A site that mixes exposed hydrophobic side chains with charges of both signs poses a double problem: a binder must cover the greasy surface while giving nearby charges a partner or access to water. Here the site belongs to a sequence from an Acetobacteraceae serine hydroxymethyltransferase, and the binder is an antibody Fv. All structures and binding effects below are computed, not measured.

Target: MIRSRPVEIDGRFVGVAVTQDGSLRFIAIDPAARGAEGIIFPTPAAMQRRVRAALQETGLPPVRQAG

Starting design: VH: EVQLVQSGAEVKKPGSSVKVSCKASGGSSEYYLDSWVRQAPGQGLEWMGVIVPIVGKTNYAQKFQGRVTITADESTSTAYMELSSLRSEDTAVYYCARQLLRYDYIQYWGQGTLVTVSS VL: NFMLTQPHSVSESPGKTVTISCTRSSGSIRIFGVQWYQQRPGSAPTTVIYENDKRPSGVPDRFSGSIDSSSNSASLTISGLKTEDEADYYCQSQEGGIPSYVFGGGTKLTVL

In silico complex, binder last:
């Protein structure tokens, strides 16, 4: 069972997805993803769309992080 | 409330390694990250690195890249920082510091561990 | 990476107001945020301001924080200064991703 997994957008680590009652809860780690903090999603695809939108709202260019 | 208790002071020779432990007690099941921060005598705070235990990811300050390893053992609620190839300038108090992921600040600090490197 | 620059020391009399600055050399201080820590001699640091202007529980409201996006800087303001406020103060900010933290060099506050 996967209870948590890293969330990456275009190679950028931005937070953790945690399984909660059959859904996914996003926990932001990168401050640019804070707009999606704590939102619960039915699917990974829905979560990735909302997290990507949160990153775009900050105006920061996408940056890959080694590691 | 969380309490972070670190292992005791150590005296080391140049060229050796040190591994400092940080055991968490109390607190909730909230998700967290742990940083390690050191402070040489009379100097400021210096961030060394971080671990996000739930996903096992680490990041290290460039100054320590290749010499520091940060690990976590969730079964014992203990984090570790190992620093290799010690030099006299590594003499410092080493702190573990815990940040709950819901917040952008460190809520808990360990008491500090003095590591003295002398020949 | 980036640097955070603080004055080396500041001093002020009890009851007065002091402000400690923290300037970030690159990357937006507003987006990445600033925390402030207090450290008394012989003690571990404690957080007095987080997310630019928020106080942890138990921190007196005479501690306040602010940012200035145009100069890419943050300020810690302590009003009603007390002798117990004499300490070292550090600002801290971060990069994104798996976080990478940076502390400022620290400011020694003397209460005369």
């Amino acid at each position: 069972m996967i209870r948590s997994r890293p969330v990456e957008i275009d190679g950028r680590f931005v937070g953790v997805a945690v399984t909660q009652d059959g859904s996914l809860r996003f926990i932001a780690i990168d401050p640019a993803a804070r707009g999606a903090e704590g939102i619960i999603f039915p699917t990974p695809a829905a979560m990735q769309r909302r997290v990507r939108a949160a990153l775009q709202e900050t105006g920061l260019p996408p940056v890959r992080q080694a590691g | 409330e969380v309490q972070l208790v670190q292992s005791g002071a150590e005296v080391k020779k140049p060229g050796s390694s040190v591994k400092v432990s940080c055991k968490a007690s109390g607190g909730s099941s909230e998700y967290y990250l742990d940083s390690w921060v050191r402070q040489a005598p009379g100097q400021g705070l210096e961030w060394m690195g971080v671990i996000v235990p739930i996903v096992g990811k680490t990041n290290y300050a460039q100054k320590f890249q290749g010499r520091v390893t940060i690990t976590a053992d969730e079964s014992t609620s203990t984090a570790y920082m190992e620093l290799s190839s010690l030099r006299s300038e590594d003499t410092a108090v080493y702190y573990c510091a815990r940040q709950l992921l819901r917040y952008d600040y460190i809520q808990y600090w360990g008491q500090g561990t003095l590591v003295t490197v002398s020949s | 990476n980036f640097m955070l620059t603080q004055p080396h020391s500041v001093s002020e009399s009890p009851g007065k107001t002091v402000t400690i600055s923290c300037t970030r050399s690159s990357g937006s201080i507003r987006i990445f945020g600033v925390q402030w820590y207090q450290q008394r001699p012989g003690s571990a640091p404690t957080t007095v301001i987080y997310e630019n202007d928020k106080r942890p529980s138990g921190v007196p409201d005479r501690f306040s924080g602010s940012i200035d996006s145009s100069s890419n800087s943050a300020s810690l303001t302590i009003s009603g200064l007390k002798t117990e406020d004499e300490a070292d103060y550090y600002c801290q900010s971060q990069e994104g991703g798996i976080p990478s933290y940076v502390f400022g060099g620290g400011t020694k506050l003397t209460v005369l």

Numbering is sequential along each chain and follows no antibody scheme. At the start, heavy-chain Val55 and Lys57 in CDR-H2 cover the target's strands around Pro6 and Phe13. Heavy-chain Leu101 and light-chain Pro99 meet target Ile29, while light-chain CDR-L1 rests on target Leu60. Each mutant is made from, and compared with, the best design so far, called the working design.

Problem: Is predicted binding lower or higher after light-chain Gly97→Lys and Pro99→Tyr?

Solution: Much lower. In the working design's CDR-L3, the Gly97 backbone hydrogen-bonds to target Asp30, and Pro99 lies against target Ile29. The mutant has no reliable binding geometry. Replacing both a flexible glycine and a rigid proline may reshape the loop.

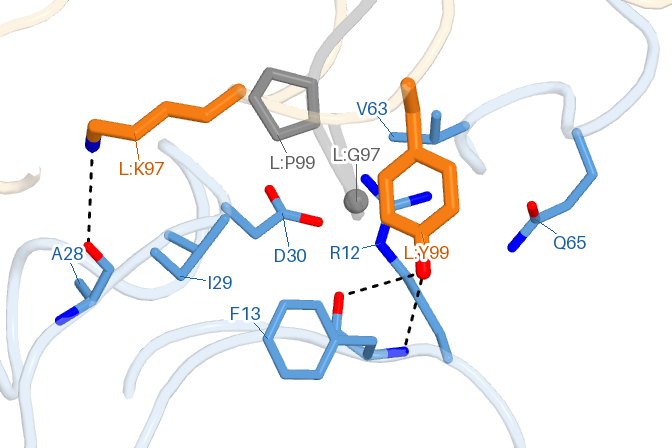
Light-chain Gly97→Lys and Pro99→Tyr near target Phe13, Ile29 and Asp30, with old side chains gray, new ones orange and target residues blue. Here and below, any dashes link polar atoms that lie close in one sampled model; the text counts only contacts that most of the models share.

Problem: What verdict would you give heavy-chain Val52→Phe and Asp104→Glu?

Solution: Unfavourable; predicted binding falls sharply. Val52 in CDR-H2 touches target Ile29, and Asp104 in CDR-H3 forms a salt bridge with target Arg34. The mutant cannot be placed with confidence. Glutamate keeps the charge, so its extra length or the phenyl ring's bulk may be responsible.

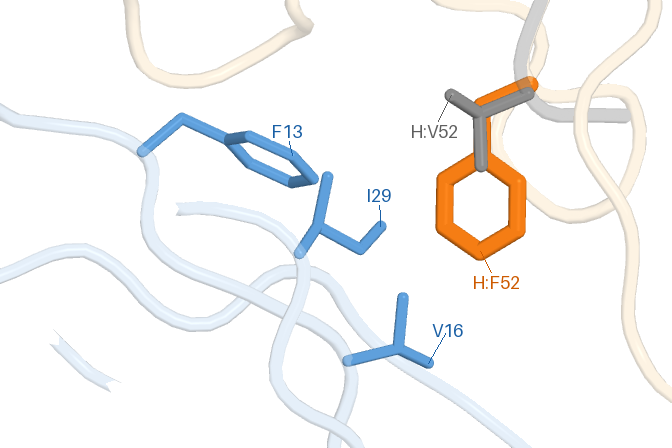
Heavy-chain Val52→Phe, overlaid on the earlier design's pose, beside target Phe13, Val16 and Ile29.

Problem: Heavy-chain Val55→Ile and Lys57→Met would impair recognition of the target. True?

Solution: True, modelled recognition is impaired. Ile55 keeps valine's contacts with target Pro6, Phe13 and Val16 but loses Arg5. Met57 still touches target Phe13 but gives up Pro6 and the salt bridge to Glu8. Losing that charge pair is a plausible cost, though the substitutions are not tested separately.

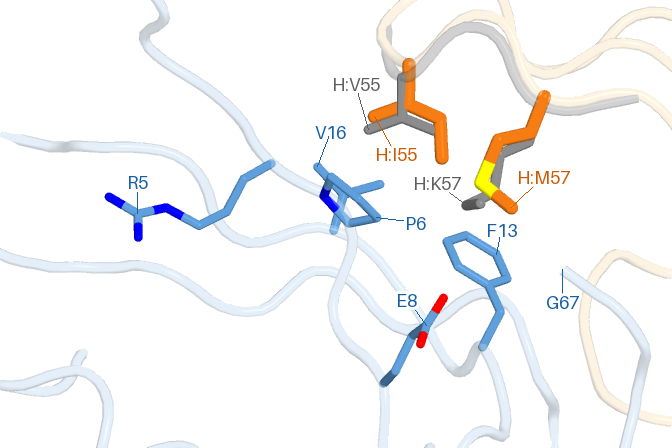
Heavy-chain Val55→Ile and Lys57→Met with target Arg5, Pro6, Glu8, Phe13 and Val16.

Problem: Does the mutant with heavy-chain Leu33→Met and Arg102→Asn bind less or more avidly than the working design?

Solution: More avidly, by prediction. In CDR-H1, Leu33 has no consistent contact, whereas Met33 reaches target Ile29. In CDR-H3, Arg102 sits near the like charge of target Arg25, whereas neutral Asn102 rests against target Glu37. Added packing, relieved repulsion or both may explain the gain, although heavy-chain Ile54 stops packing against target Ser4. Both substitutions enter the working design.

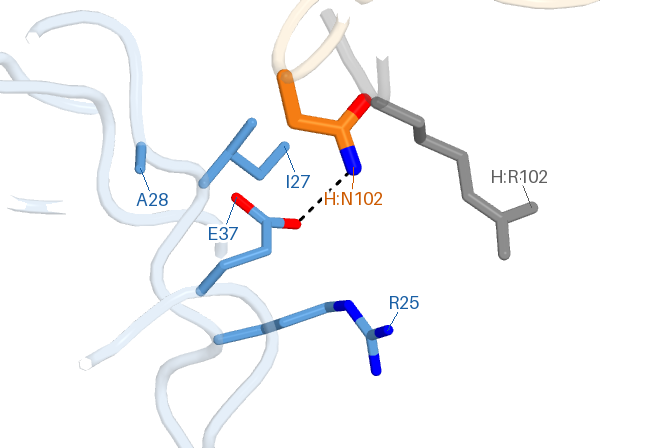
Heavy-chain Arg102→Asn beside target Arg25, Ile27 and Glu37.

Problem: Do heavy-chain Glu30→Arg and light-chain Gly97→Glu make a poorer binder?

Solution: Yes, a far poorer one is predicted. In the working design, Glu30 in CDR-H1 pairs with target Arg3, and the Gly97 backbone bonds to target Asp30. No dependable arrangement emerges for the mutant, but each substitution would bring like charges together in the old one.

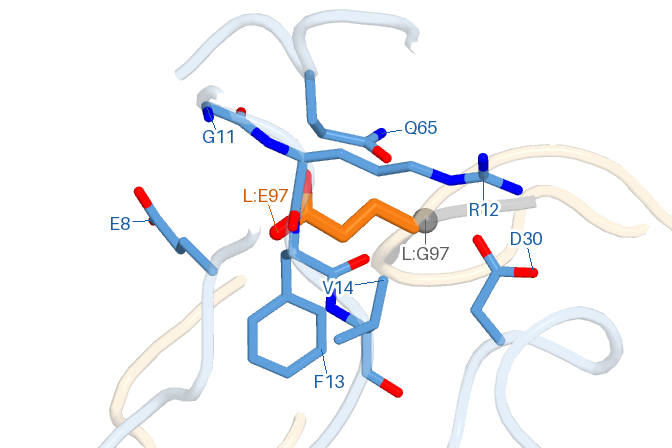
Light-chain Gly97→Glu, overlaid on the earlier design's pose, near target Arg12, Phe13 and Asp30.

Problem: Does modelled binding fall or rise after heavy-chain Val55→Trp and light-chain Ile98→Leu?

Solution: It falls steeply. Val55 nestles among target Arg5, Pro6, Phe13 and Val16, and Ile98 in CDR-L3 also touches that Phe13. The mutant's placement is uncertain. Tryptophan may be too large for valine's niche, though leucine's different branching could also matter.

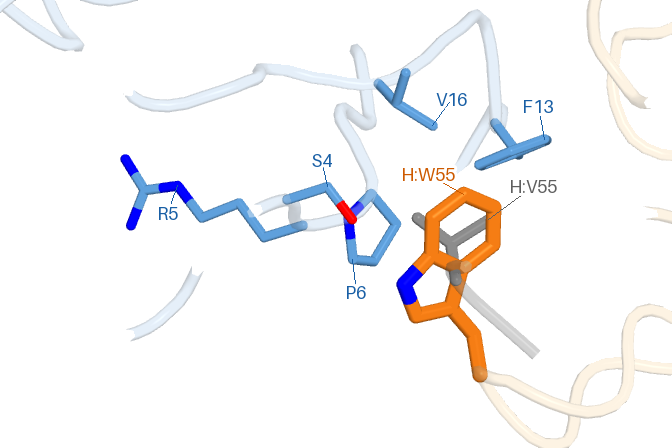
Heavy-chain Val55→Trp among target Arg5, Pro6, Phe13 and Val16.

Problem: How would you judge heavy-chain Met33→Tyr with light-chain Gln94→Tyr?

Solution: Unfavourable; computed binding goes far down. Met33 contacts target Ile29, and Gln94 in CDR-L3 lies against the target's helical Pro31. With tyrosines at both positions, no trustworthy complex results. Rigid rings may fit poorly where flexible side chains can adapt.

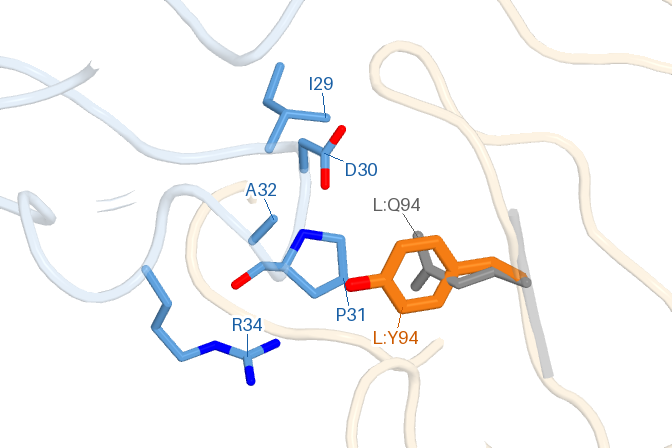
Light-chain Gln94→Tyr, overlaid on the earlier design's pose, near target Ile29, Pro31 and Arg34.

Problem: Heavy-chain Asn102→Tyr and light-chain Gln94→Phe would weaken recognition. True?

Solution: True, and the predicted loss is large. Tyr102 contacts target Ile27 instead of Glu37, while Phe94 stays on target Pro31. Elsewhere, heavy-chain Met33 loses target Ile29, and heavy-chain Ile54 trades its backbone hydrogen bond to target Ser4 and its Val16 contact for packing against Ser4. The rings may find partners at the expense of the wider fit.

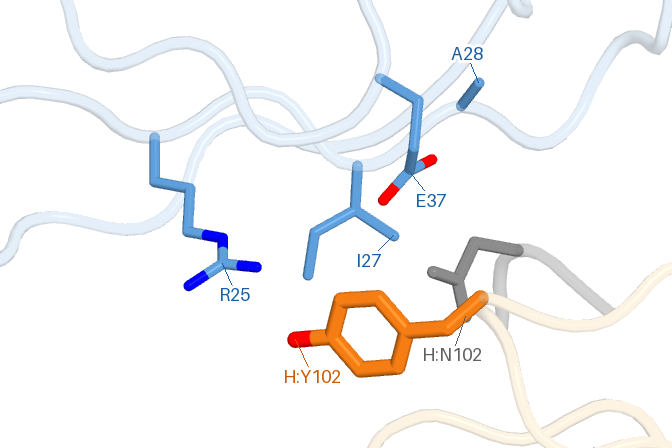
Heavy-chain Asn102→Tyr with target Arg25, Ile27 and Glu37.

Problem: With heavy-chain Val55→Ile and light-chain Ile98→Thr, is the target bound less or more avidly?

Solution: Less avidly, in the model. Ile55 keeps all of valine's partners, and Thr98 still meets target Phe13. However, heavy-chain Ile54 loses its hydrogen bond to target Ser4 and its contact with Val16, and heavy-chain Lys57 leaves target Pro6. The larger isoleucine may nudge CDR-H2, and polar threonine may suit a phenyl ring less well.

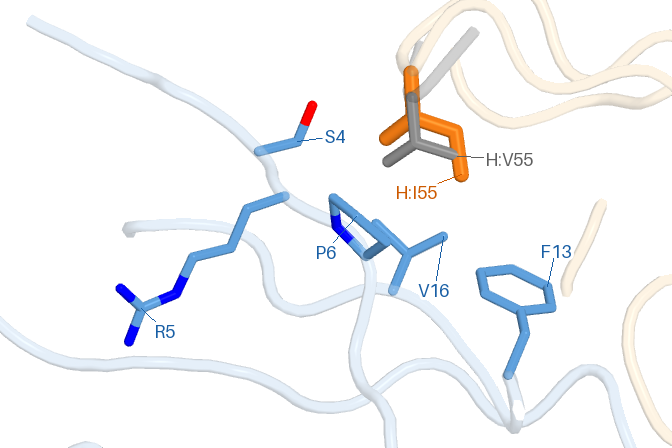
Heavy-chain Val55→Ile beside target Ser4, Pro6, Phe13 and Val16.

Problem: Is the mutant with heavy-chain Lys57→Ser and light-chain Gly97→Ser a poorer binder than the working design?

Solution: Yes, it is predicted to be much poorer, and its position on the target is unresolved. Serine has neither the reach nor the charge with which Lys57 covers target Pro6 and Phe13 and pairs with Glu8. At light-chain position 97, even a small side chain may disturb the backbone bond to target Asp30.

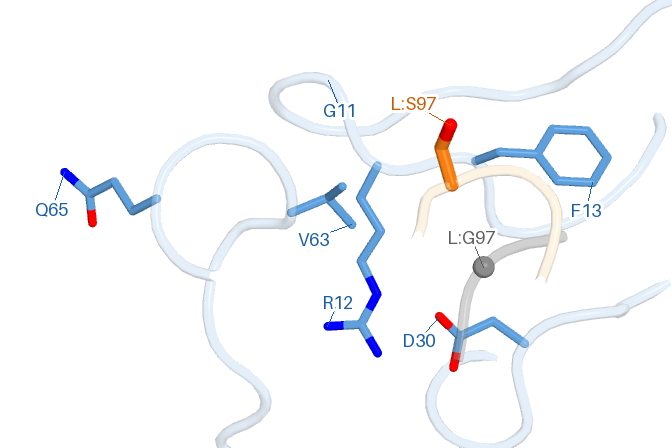
Light-chain Gly97→Ser near target Arg12, Phe13 and Asp30.

Problem: Is expected binding lower or higher after heavy-chain Ile54→His and light-chain Gly96→Arg?

Solution: Much lower. Ile54 bonds through its backbone to target Ser4 and touches Val16, whereas His54 only grazes Ser4. Gly96 merely brushes target Asp30, but Arg96 forms a salt bridge with it, contacts Ala32 and Val63, and hydrogen-bonds to the Pro61 backbone. Light-chain Ile31 and Phe32 also gain contacts. The CDR-H2 loss may matter, but these contacts do not explain so large a drop.

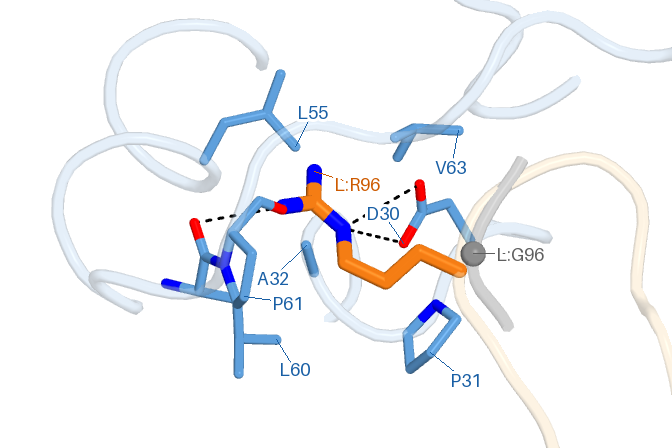
Light-chain Gly96→Arg with target Asp30, Ala32, Pro61 and Val63.

Problem: What is the verdict on light-chain Phe32→Met and Ile98→Val?

Solution: Favourable; predicted binding goes up. In CDR-L1, Phe32 leans on target Leu60, whereas Met32 settles against Pro31. Val98 keeps isoleucine's contact with target Phe13. Slimmer hydrophobic side chains may seat the light chain better, even though heavy-chain Ile54 loses its bond to target Ser4 and its packing against Val16. Neither substitution can be credited alone, and both join the working design.

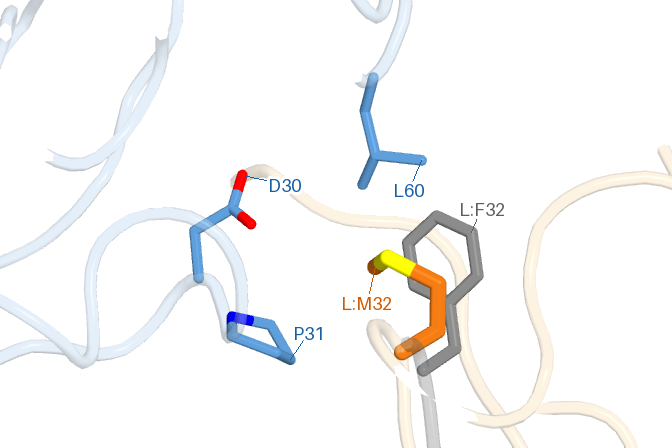
Light-chain Phe32→Met beside target Asp30, Pro31 and Leu60.

Problem: Heavy-chain Glu30→Ser and Val55→Ile would impair recognition. True?

Solution: True, predicted recognition suffers. Ser30 loses the salt bridge to target Arg3 and finds no lasting partner. Ile55 keeps target Pro6, Phe13 and Val16 but drops Arg5. A new contact between light-chain Ile31 and target Ala32 apparently fails to compensate.

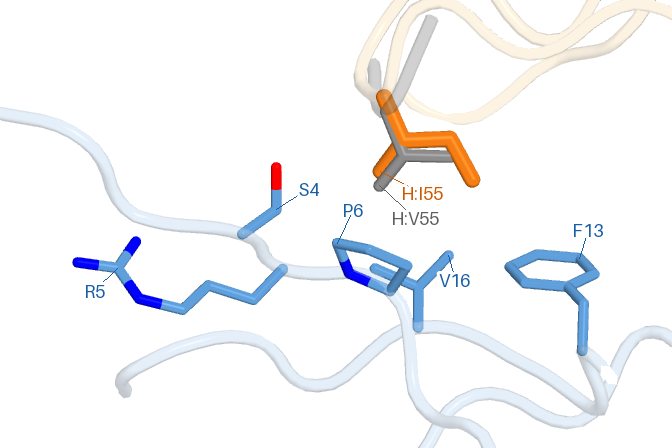
Heavy-chain Val55→Ile with target Arg5, Pro6, Phe13 and Val16.

Problem: Would you expect less or more avid binding with heavy-chain Asn102→Trp and Tyr103→Glu?

Solution: Less avid, as computed. Like Asn102 in the working design, Trp102 only skims target Ile27 and Glu37. Neither Tyr103 nor Glu103 holds a steady contact. The contacts leave this decline unexplained.

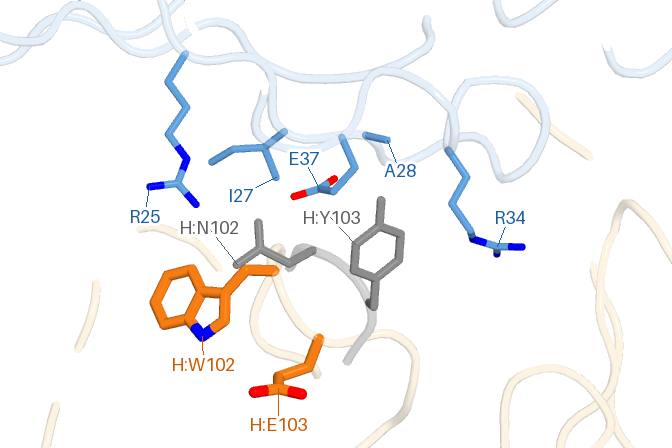
Heavy-chain Asn102→Trp and Tyr103→Glu near target Ile27, Arg34 and Glu37.

Problem: Do light-chain Gln94→Trp and Gly96→Thr give a poorer binder?

Solution: Yes, far poorer in the prediction. Trp94 stays on target Pro31, and Thr96 turns a glancing contact with target Asp30 into a hydrogen bond. Other contacts appear, including a backbone bond between light-chain Gly97 and target Phe13. Yet light-chain Val98 and Pro99 come away from target Phe13 and Ile29, respectively, suggesting that the new bonds cannot replace this hydrophobic packing.

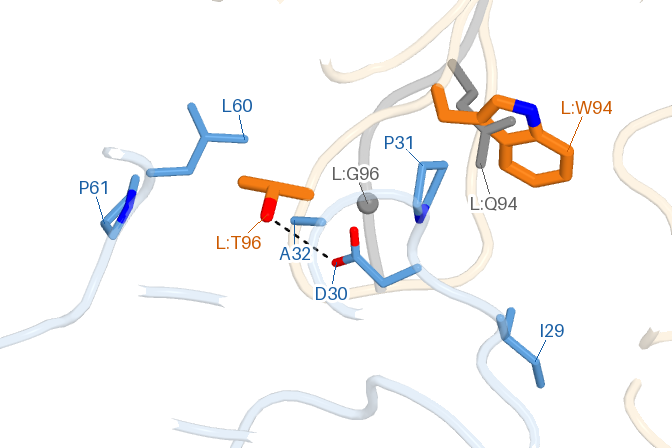
Light-chain Gln94→Trp and Gly96→Thr beside target Ile29, Asp30 and Pro31.

Problem: Is computed binding lower or higher after heavy-chain Lys57→Val and light-chain Gly97→Thr?

Solution: Far lower, with no convincing bound arrangement. Valine cannot reproduce the salt bridge from Lys57 to target Glu8. Branched threonine may resist the backbone shape that lets Gly97 bond to target Asp30.

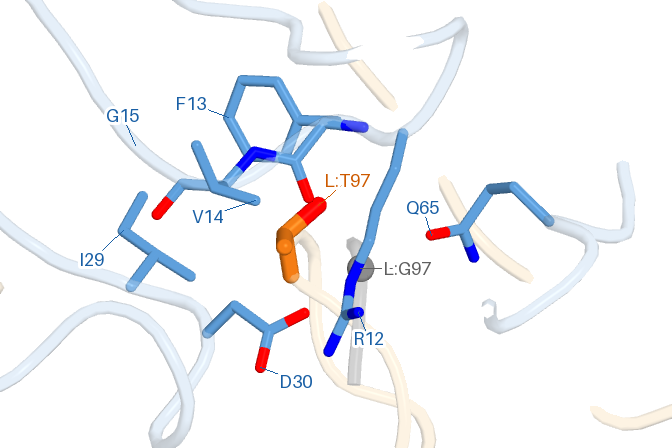
Light-chain Gly97→Thr, overlaid on the earlier design's pose, near target Phe13, Ile29 and Asp30.

Problem: What verdict would you give heavy-chain Met33→Ile and Ile54→Lys?

Solution: Neutral; predicted binding is essentially flat. Ile33 keeps only a faint touch on target Ile29, while Lys54 rests against target Ser4, which Ile54 now hardly reaches. Heavy-chain Val52, Asn102 and Tyr105 gain contacts with target Ile29, Arg25 and Arg34, respectively. Meanwhile, heavy-chain Glu30 loses target Arg3, and light-chain Met32 loses target Pro31. Gains and losses seem to cancel, and the working design is unchanged.

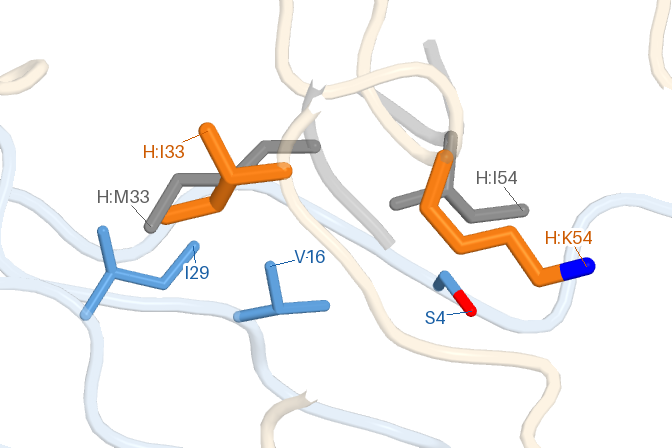
Heavy-chain Met33→Ile and Ile54→Lys with target Ser4, Val16 and Ile29.

The best design overall carries heavy-chain Leu33→Met and Arg102→Asn with light-chain Phe32→Met and Ile98→Val. Its interface is modelled with confidence, and it is predicted to bind far better than the starting design.

Final design: VH: EVQLVQSGAEVKKPGSSVKVSCKASGGSSEYYMDSWVRQAPGQGLEWMGVIVPIVGKTNYAQKFQGRVTITADESTSTAYMELSSLRSEDTAVYYCARQLLNYDYIQYWGQGTLVTVSS VL: NFMLTQPHSVSESPGKTVTISCTRSSGSIRIMGVQWYQQRPGSAPTTVIYENDKRPSGVPDRFSGSIDSSSNSASLTISGLKTEDEADYYCQSQEGGVPSYVFGGGTKLTVL

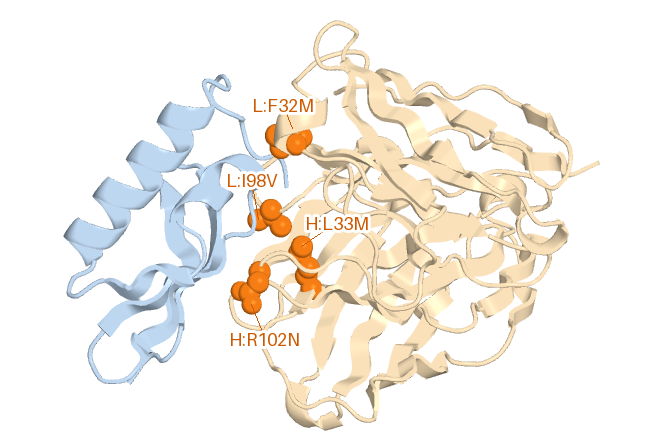
The whole final complex, with the target pale blue, the binder pale orange and side chains that differ from the start as orange spheres.

The predictions favour modestly sized hydrophobic side chains over much of this site. Heavy-chain Val55 and light-chain Val98 cover target Phe13. Heavy-chain Met33 and Leu101 join light-chain Pro99 around target Ile29. Light-chain Met32 shares target Pro31 with the flexible, polar light-chain Gln94, and light-chain Ile31 meets target Thr58 and Leu60. An aromatic ring has a place at heavy-chain Tyr31, which covers target Val18 and Ile27 and hydrogen-bonds to Arg3.

They also favour matched charges: acidic heavy-chain Glu30 opposite target Arg3, long, basic heavy-chain Lys57 opposite target Glu8, and a small neutral residue at heavy-chain position 102, near target Arg25. Light-chain Gly97 is best kept for its backbone bond to target Asp30, since every mutant replacing it lacks a reliable fit.

Because the substitutions come in pairs, lessons about single positions remain inferences. Within that limit, the predictions argue against enlarging heavy-chain Val55 or light-chain Gly96, placing aromatic rings at light-chain position 94 or heavy-chain position 102, and adding polar contacts at the cost of existing hydrophobic packing.